The starting design is an antibody Fv that sits against a loop-rich face of bacterial cytochrome B5. VH covers a largely hydrophobic patch, VL lies along a neighboring polar stretch, and the two meet around a pair of target arginines.

Target sequence: MKVFTKEELSKHNGKNNVLAYIAYKGKVYDVSQSFLWRRGSHQVLHEAGKDLTRELEEAPHGPELLERVPIIGILEPD

Starting design: VH: EVKLEESGGGLVQPGGSMKLSCVASGFTDDHYAVNWVRQSPEKGLEWVAEILVVGDESVTYYAESVKGRFTISSDKSKRSVYLQMNNLRAEDTGIYFCSLEIHNGTYWGQGTLVTVSS VL: QAVVTQESALTTSPGETVTLTCRSSTGAVTVTNHPNWVQEKPDHLFTGLIGGTSNRTPGVPARFSGSLIGDKAALTITGAQTDDEAIYFCALFVDDEWVFGGGTKLTVL

In silico complex, binder last:
Amino acid sequence: MKVFTKEELSKHNGKNNVLAYIAYKGKVYDVSQSFLWRRGSHQVLHEAGKDLTRELEEAPHGPELLERVPIIGILEPD
Amino acid sequence: EVKLEESGGGLVQPGGSMKLSCVASGFTDDHYAVNWVRQSPEKGLEWVAEILVVGDESVTYYAESVKGRFTISSDKSKRSVYLQMNNLRAEDTGIYFCSLEIHNGTYWGQGTLVTVSS
Amino acid sequence: QAVVTQESALTTSPGETVTLTCRSSTGAVTVTNHPNWVQEKPDHLFTGLIGGTSNRTPGVPARFSGSLIGDKAALTITGAQTDDEAIYFCALFVDDEWVFGGGTKLTVL
């Protein structure tokens, strides 16, 4: 399974025809085909290209947004 | 079985208002997107508006041609999405469809006809 | 505004494989355009076929497949049937809006 640096993850922010990835609990998810991140970011969801662990844990039903989203790697440990 | 049913279309004069409804059933997803799409002979299929429902929150988006005149909204407890159309113009004439996107696919209703004519 | 272009008409025969294409005026079509395919039959009966480039909606026959071919999105019907005669629309997500093509009238003879 591929290891992403924070810099590599941040390049995948879902804007300007770039693939969208997020990290949650050390795993990197490909959200590029998700209708939830189709615009890269919006008022309810946070920006692609970031570790959203805290944000998704704080949001109502946050981690459920990653159901059925492919895991494509892990985020390098701090 | 996922089913969508639009209603509320009809004949309206230019400058008038109309509210469309879309009732969606047969799914349990807590997250979904509903889009209004209209069809006319002159323009074919044209996207109108989207509401993205995420849990108890929602966010809305509009085509430039309808911004300021149309408002999309939802009532999640009724599995309903609405399109309030104000200051209607002849070019708004068409068959209006709601389209539901959930985790496994997209689903379309049968459409409701809106005619804007003097 | 972006323009999405499809073949206006294609003819095939039962049992044949046919591919419909979808091009964007803004550049190559990628997964970030979320290619969607919708079938229209009389009278205004719309059925969602493919979303997210290649994902079939439940109930859609396996003969329908979606892909990217070169710079375009593609809908391939492998083993066309007479009841596949319909109009097929492509929708692409471009600049934060959905843009529909003009549709391809598929005739099956």

All structures and binding effects here are computed, not measured, and may be mistaken. Numbering is sequential along each chain. Binder residues carry VH or VL, and all others belong to the target. Each variant is made from the best design so far, called the template.

## Variant 1

VL V31 rests on Q33, while VL D96 lies against R39 and hydrogen-bonds to it through its own backbone. What do VL V31->M and VL D96->E do to binding?

Little, by prediction, so the template stays. The methionine also reaches L19 and the glutamate adds a salt bridge to R39, but these extra contacts bring no clear gain.

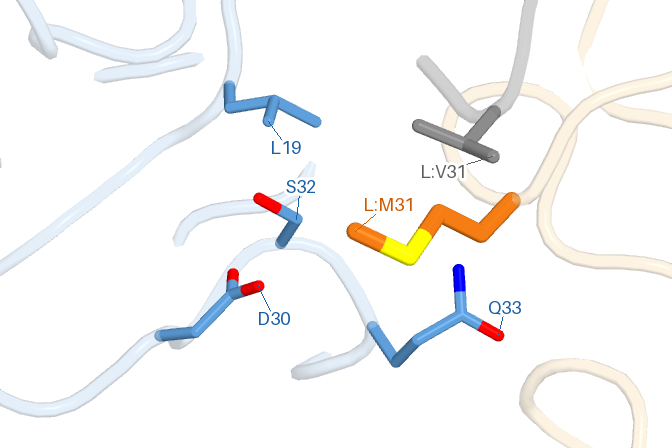
VL V31->M near target L19, S32 and Q33, with the old side chain gray, the new one orange and the target's residues blue. Each close-up shows one of several predicted models, with close polar atoms joined by dashes; the discussion ignores those that don't recur across predictions.

## Variant 2

VH S58 has no lasting target contact, and VL D96 holds R39. Do VH S58->V and VL D96->V compromise binding?

No, the variant is predicted to roughly match the template, which is kept. VH V58 grazes V44, and VL V96 retains the packing and backbone bond to R39, suggesting that this position needs no negative charge.

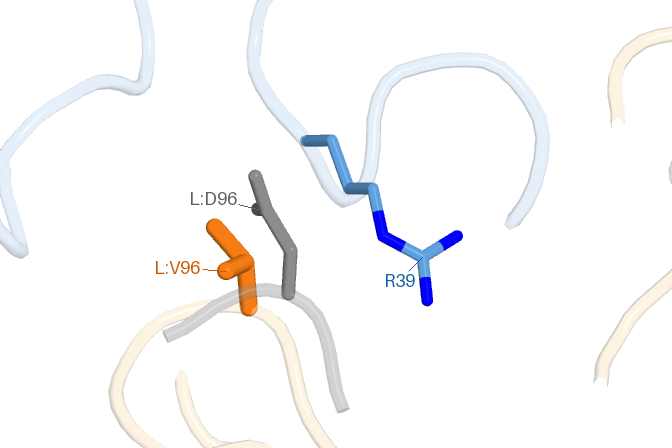
VL D96->V beside target R39.

## Variant 3

VH E50 forms a salt bridge with R39, and VL F93 lies against R38 and R39. Good or bad for binding: VH E50->Q with VL F93->W?

Very bad, the prediction says, and both are dropped. No reliable bound structure emerges. Removing a charge or crowding the arginines with a larger ring could be responsible.

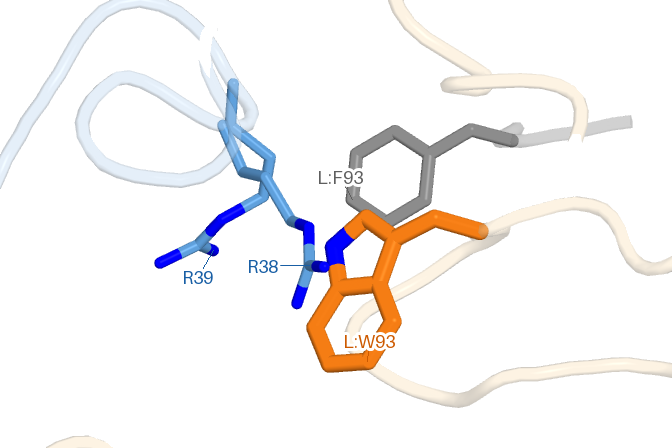
VL F93->W beside target R38 and R39.

## Variant 4

VH H31 touches L36 and L65. VL H34 contacts Q33 and R38, hydrogen-bonding to R38 and the S32 backbone. Are VH H31->Y and VL H34->F together enhancing, neutral or detrimental?

Enhancing for predicted affinity, and this becomes the template. The tyrosine extends to L45 and P60 and bonds to the P60 backbone. The phenylalanine lies along S32, Q33, S34 and R38. Broader aromatic packing seems to outweigh the lost hydrogen bonds, including those from VL G52 and VL T53 to Q33, though neither mutation can be credited alone.

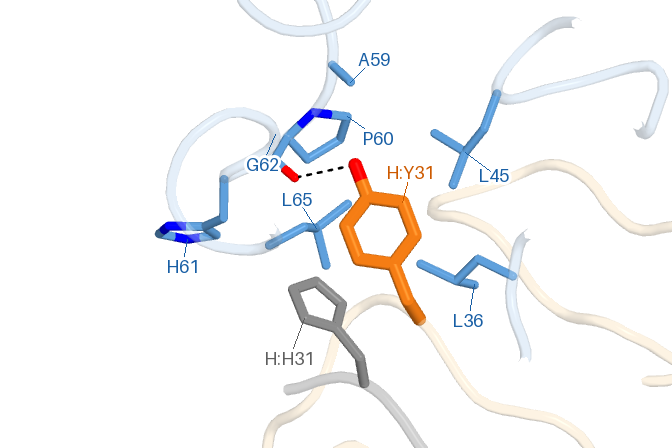
VH H31->Y among target L36, L45, P60 and L65.

## Variant 5

VH E101 rests on F35 and pairs with the charge of R38, while VH I102 skims F35. Would VH E101->D and VH I102->V be expected to raise or lower binding?

Lower it, most likely, so the template stands. Both shorter residues keep their contacts, but VH Y31 loses its packing against P60, as does VL D96 against R39. Shortening may shift how the binder sits.

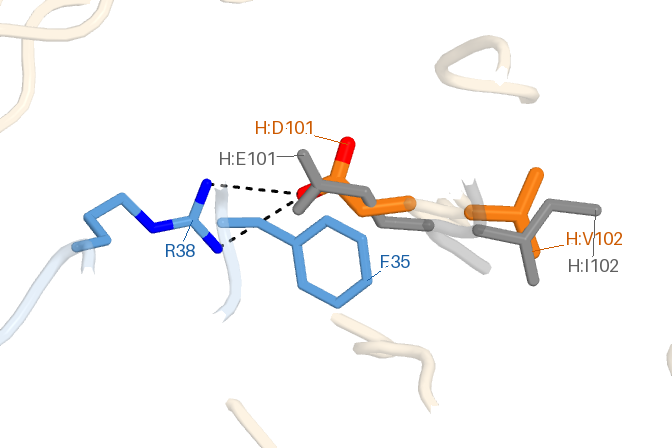
VH E101->D and VH I102->V near target F35 and R38.

## Variant 6

VH Y31 spans L36, L45, P60 and L65, while VL V31 now just brushes L19, S32 and Q33. What consequence do VH Y31->L and VL V31->P have?

Predicted binding weakens, and neither is kept. The leucine meets F35, L36 and L65 but misses L45 and P60, and the proline only grazes S32. Losing tyrosine's reach and hydrogen bond is a plausible cause, although proline may also alter its loop.

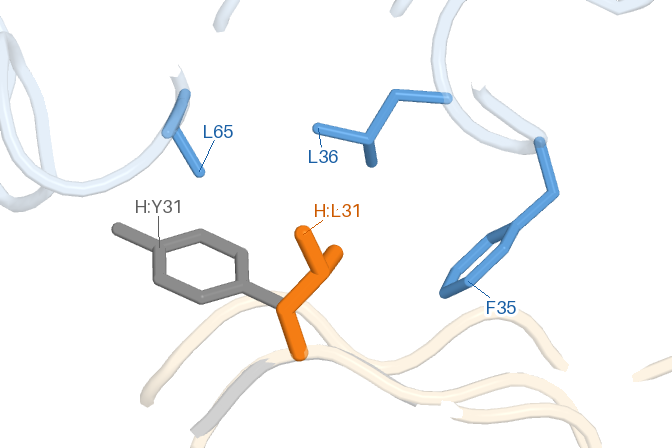
VH Y31->L near target F35, L36 and L65, with the old binder laid onto the new pose.

## Variant 7

VL T32 lightly touches N17, V18 and L19, and VL F93 adjoins both arginines. Do VL T32->S and VL F93->Y compromise binding?

Yes, as modelled, so the template is unchanged. The serine brushes only L19. The tyrosine keeps the packing and adds a hydrogen bond to R39, but VL D96 stops packing against that arginine. The new bond may not repay these losses.

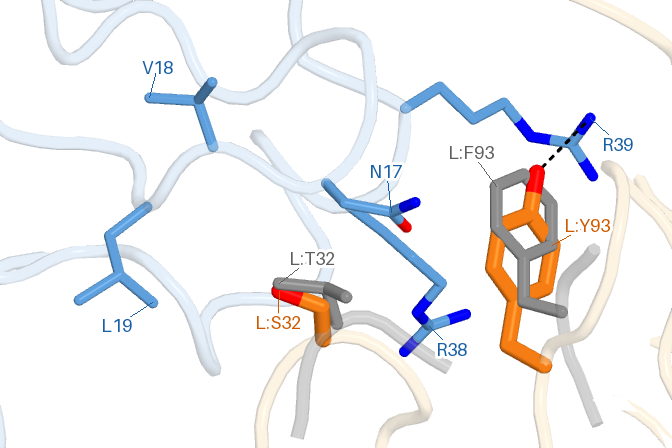
VL F93->Y and VL T32->S with target N17, V18, L19, R38 and R39.

## Variant 8

VH L52 leans on F35 and H42, and VL D96 still holds R39. Are VH L52->G and VL D96->L good or bad for binding?

Very good, by prediction, and both enter the template. The glycine makes no steady contact, while VL L96 preserves the packing and backbone bond to R39. Elsewhere, VH D30 gains P60 and VH Y31 gains H42. Removing bulk may let VH settle more closely, but the two mutations' shares cannot be separated.

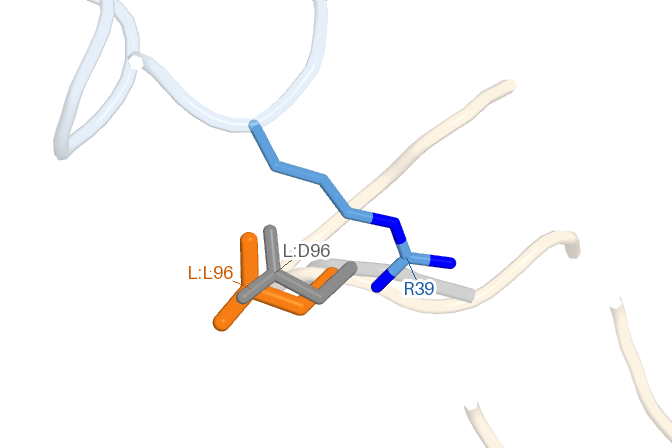
VL D96->L beside target R39.

## Variant 9

VL G52 scarcely reaches Q33, and VL W98 lies against R38. How should VL G52->H with VL W98->K be classed: enhancing, neutral or detrimental?

Strongly detrimental to computed affinity, so both are discarded. The histidine bonds to the Q33 backbone and touches F35, but the lysine finds no stable partner. Replacing an aromatic ring beside R38 with a like charge probably costs more than the histidine adds.

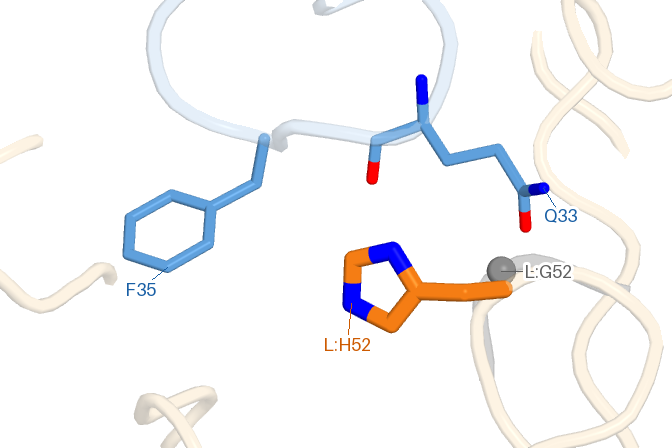
VL G52->H near target Q33 and F35.

## Variant 10

VH E101 engages F35 and R38, and VL T32 now rests on N17 and L19. Should VH E101->P and VL T32->F raise or lower binding?

They are expected to lower it sharply, and the template remains. The modelled placement is too uncertain to show contacts. Proline removes an acid and constrains the backbone, while phenylalanine may be too large for its site.

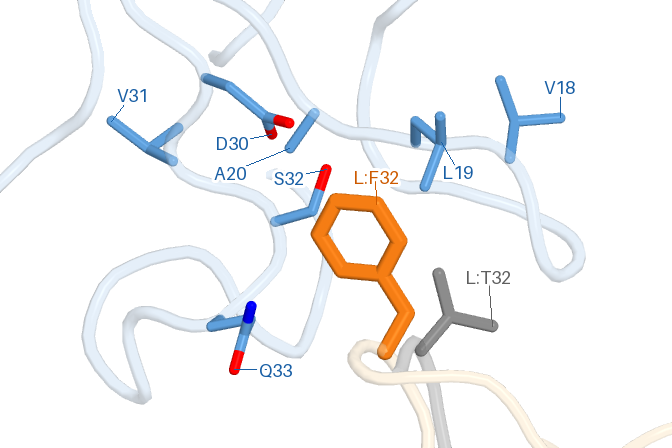
VL T32->F near target V18, L19 and Q33, with the variant laid onto the earlier design's pose.

## Variant 11

VH D30 touches P60 and hydrogen-bonds to H61, while VL F34 covers S32, Q33, S34 and R38. What follows from VH D30->L and VL F34->L?

Predicted binding becomes much weaker, and neither carries forward. VH L30 touches P60 and H61 without the hydrogen bond, and VL L34 keeps only Q33 and R38. VH Y31 also loses packing against H42, L45 and P60, suggesting a wider loosening of the fit.

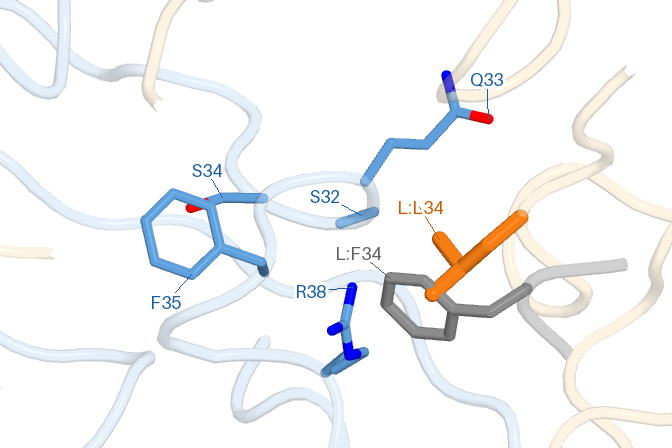
VL F34->L beside target S32, Q33, S34, F35 and R38.

## Variant 12

VH E57 hydrogen-bonds to Q43 and rests on V44, while VH E101 contacts F35 and R38. Do VH E57->L and VH E101->M compromise binding?

Yes, severely in the prediction, so the template holds. There is no trustworthy structure to inspect. Losing the salt bridge to R38 would fit variant 10, although both variants carry a second mutation.

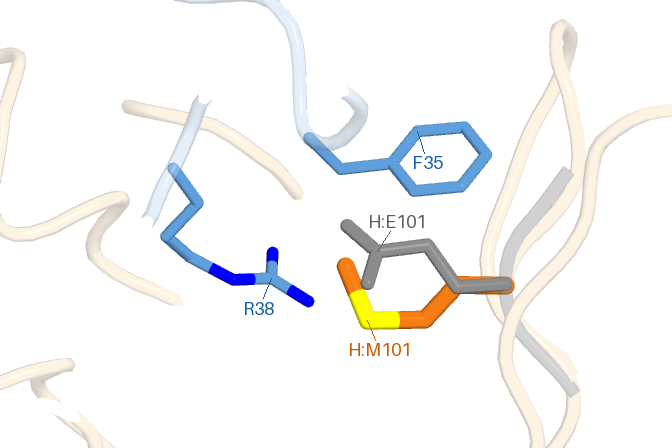
VH E101->M near target F35 and R38, with the variant laid onto the earlier design's pose.

## Variant 13

VH E57 meets Q43 and V44, and VL F93 flanks the arginine pair. Good or bad: VH E57->K with VL F93->M?

Very bad for predicted binding, and both are set aside. The lysine keeps V44 but loses the bond to Q43, while the methionine still touches both arginines. VH packing against P60 and H42 also thins. Charge reversal, loss of the flat aromatic face, or both may be the cause.

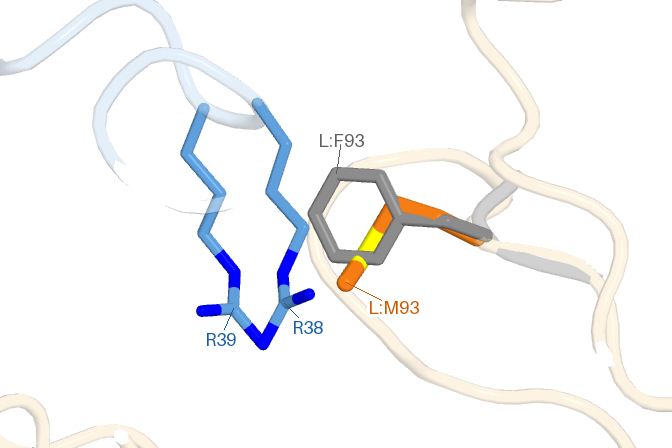
VL F93->M beside target R38 and R39.

## Variant 14

VH A33 sits against F35, and VL T32 against N17 and L19. Is the effect of VH A33->S and VL T32->V enhancing, neutral or detrimental?

Enhancing, as computed, and this becomes the template. Both residues keep their partners, while VL F34 gains F35 and VH V54 loses H42. Valine may suit the nonpolar L19 better than threonine does, but the contacts do not clearly explain the gain.

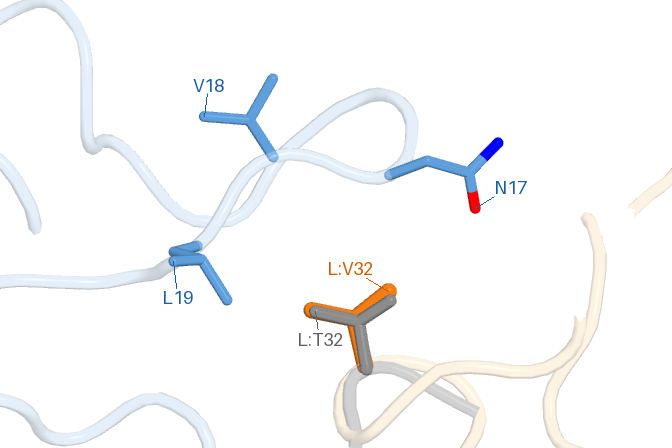
VL T32->V near target N17, V18 and L19.

## Variant 15

VH I102 grazes F35, and VL L96 holds R39 by packing and a backbone bond. Would VH I102->F and VL L96->I be expected to raise or lower binding?

Lower it greatly, most likely, so neither is adopted. The phenylalanine still only grazes F35, and the isoleucine loses the bond and nearly all contact with R39. That loss may matter, but branching near the backbone cannot alone explain it, since valine is tolerated there in variant 2.

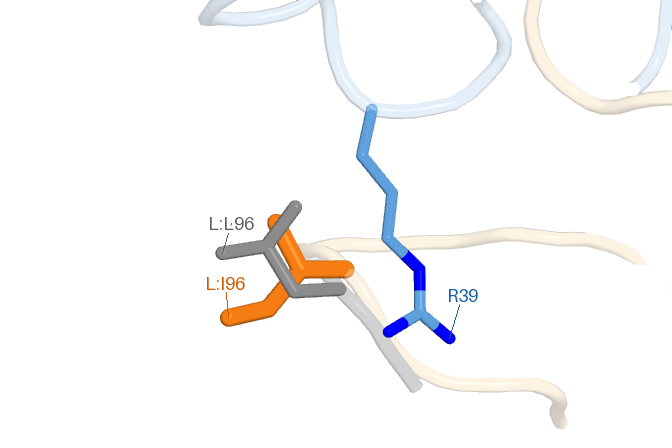
VL L96->I beside target R39.

## What does this target want?

The best design overall is variant 14, predicted to bind far better than the start. It carries VH H31->Y, VH A33->S, VH L52->G, VL T32->V, VL H34->F and VL D96->L.

Final design: VH: EVKLEESGGGLVQPGGSMKLSCVASGFTDDYYSVNWVRQSPEKGLEWVAEIGVVGDESVTYYAESVKGRFTISSDKSKRSVYLQMNNLRAEDTGIYFCSLEIHNGTYWGQGTLVTVSS VL: QAVVTQESALTTSPGETVTLTCRSSTGAVTVVNFPNWVQEKPDHLFTGLIGGTSNRTPGVPARFSGSLIGDKAALTITGAQTDDEAIYFCALFVDLEWVFGGGTKLTVL

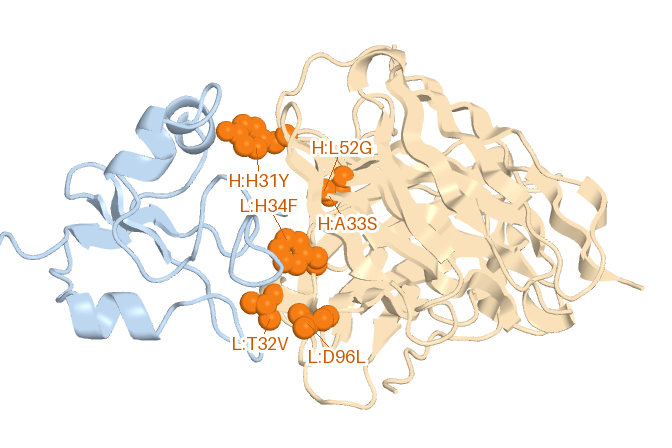
The final complex, with the target pale blue, the binder pale orange and side chains that differ from the start as orange spheres.

The predictions favor surrounding R38 and R39 with acids and aromatic rings. VH E50 and VH E101 supply salt bridges, while VL F34, VL F93, VL W98 and VH Y61 provide flat surfaces. VL L96 bonds to R39 through its backbone and appears to need no charge.

Across L36, L45, P60 and L65, they favor a long aromatic that can also hydrogen-bond, as VH Y31 does. The best design pairs it with small residues at VH 33 and VH 52, keeps VH D30 and VH E57, and sets the compact VL V32 against L19.

They disfavor variants that neutralize or shorten the arginine-facing glutamates, replace interface aromatics with aliphatic or positive side chains, or enlarge VL F93. Because every mutation comes paired with another, these preferences for single positions remain inferences.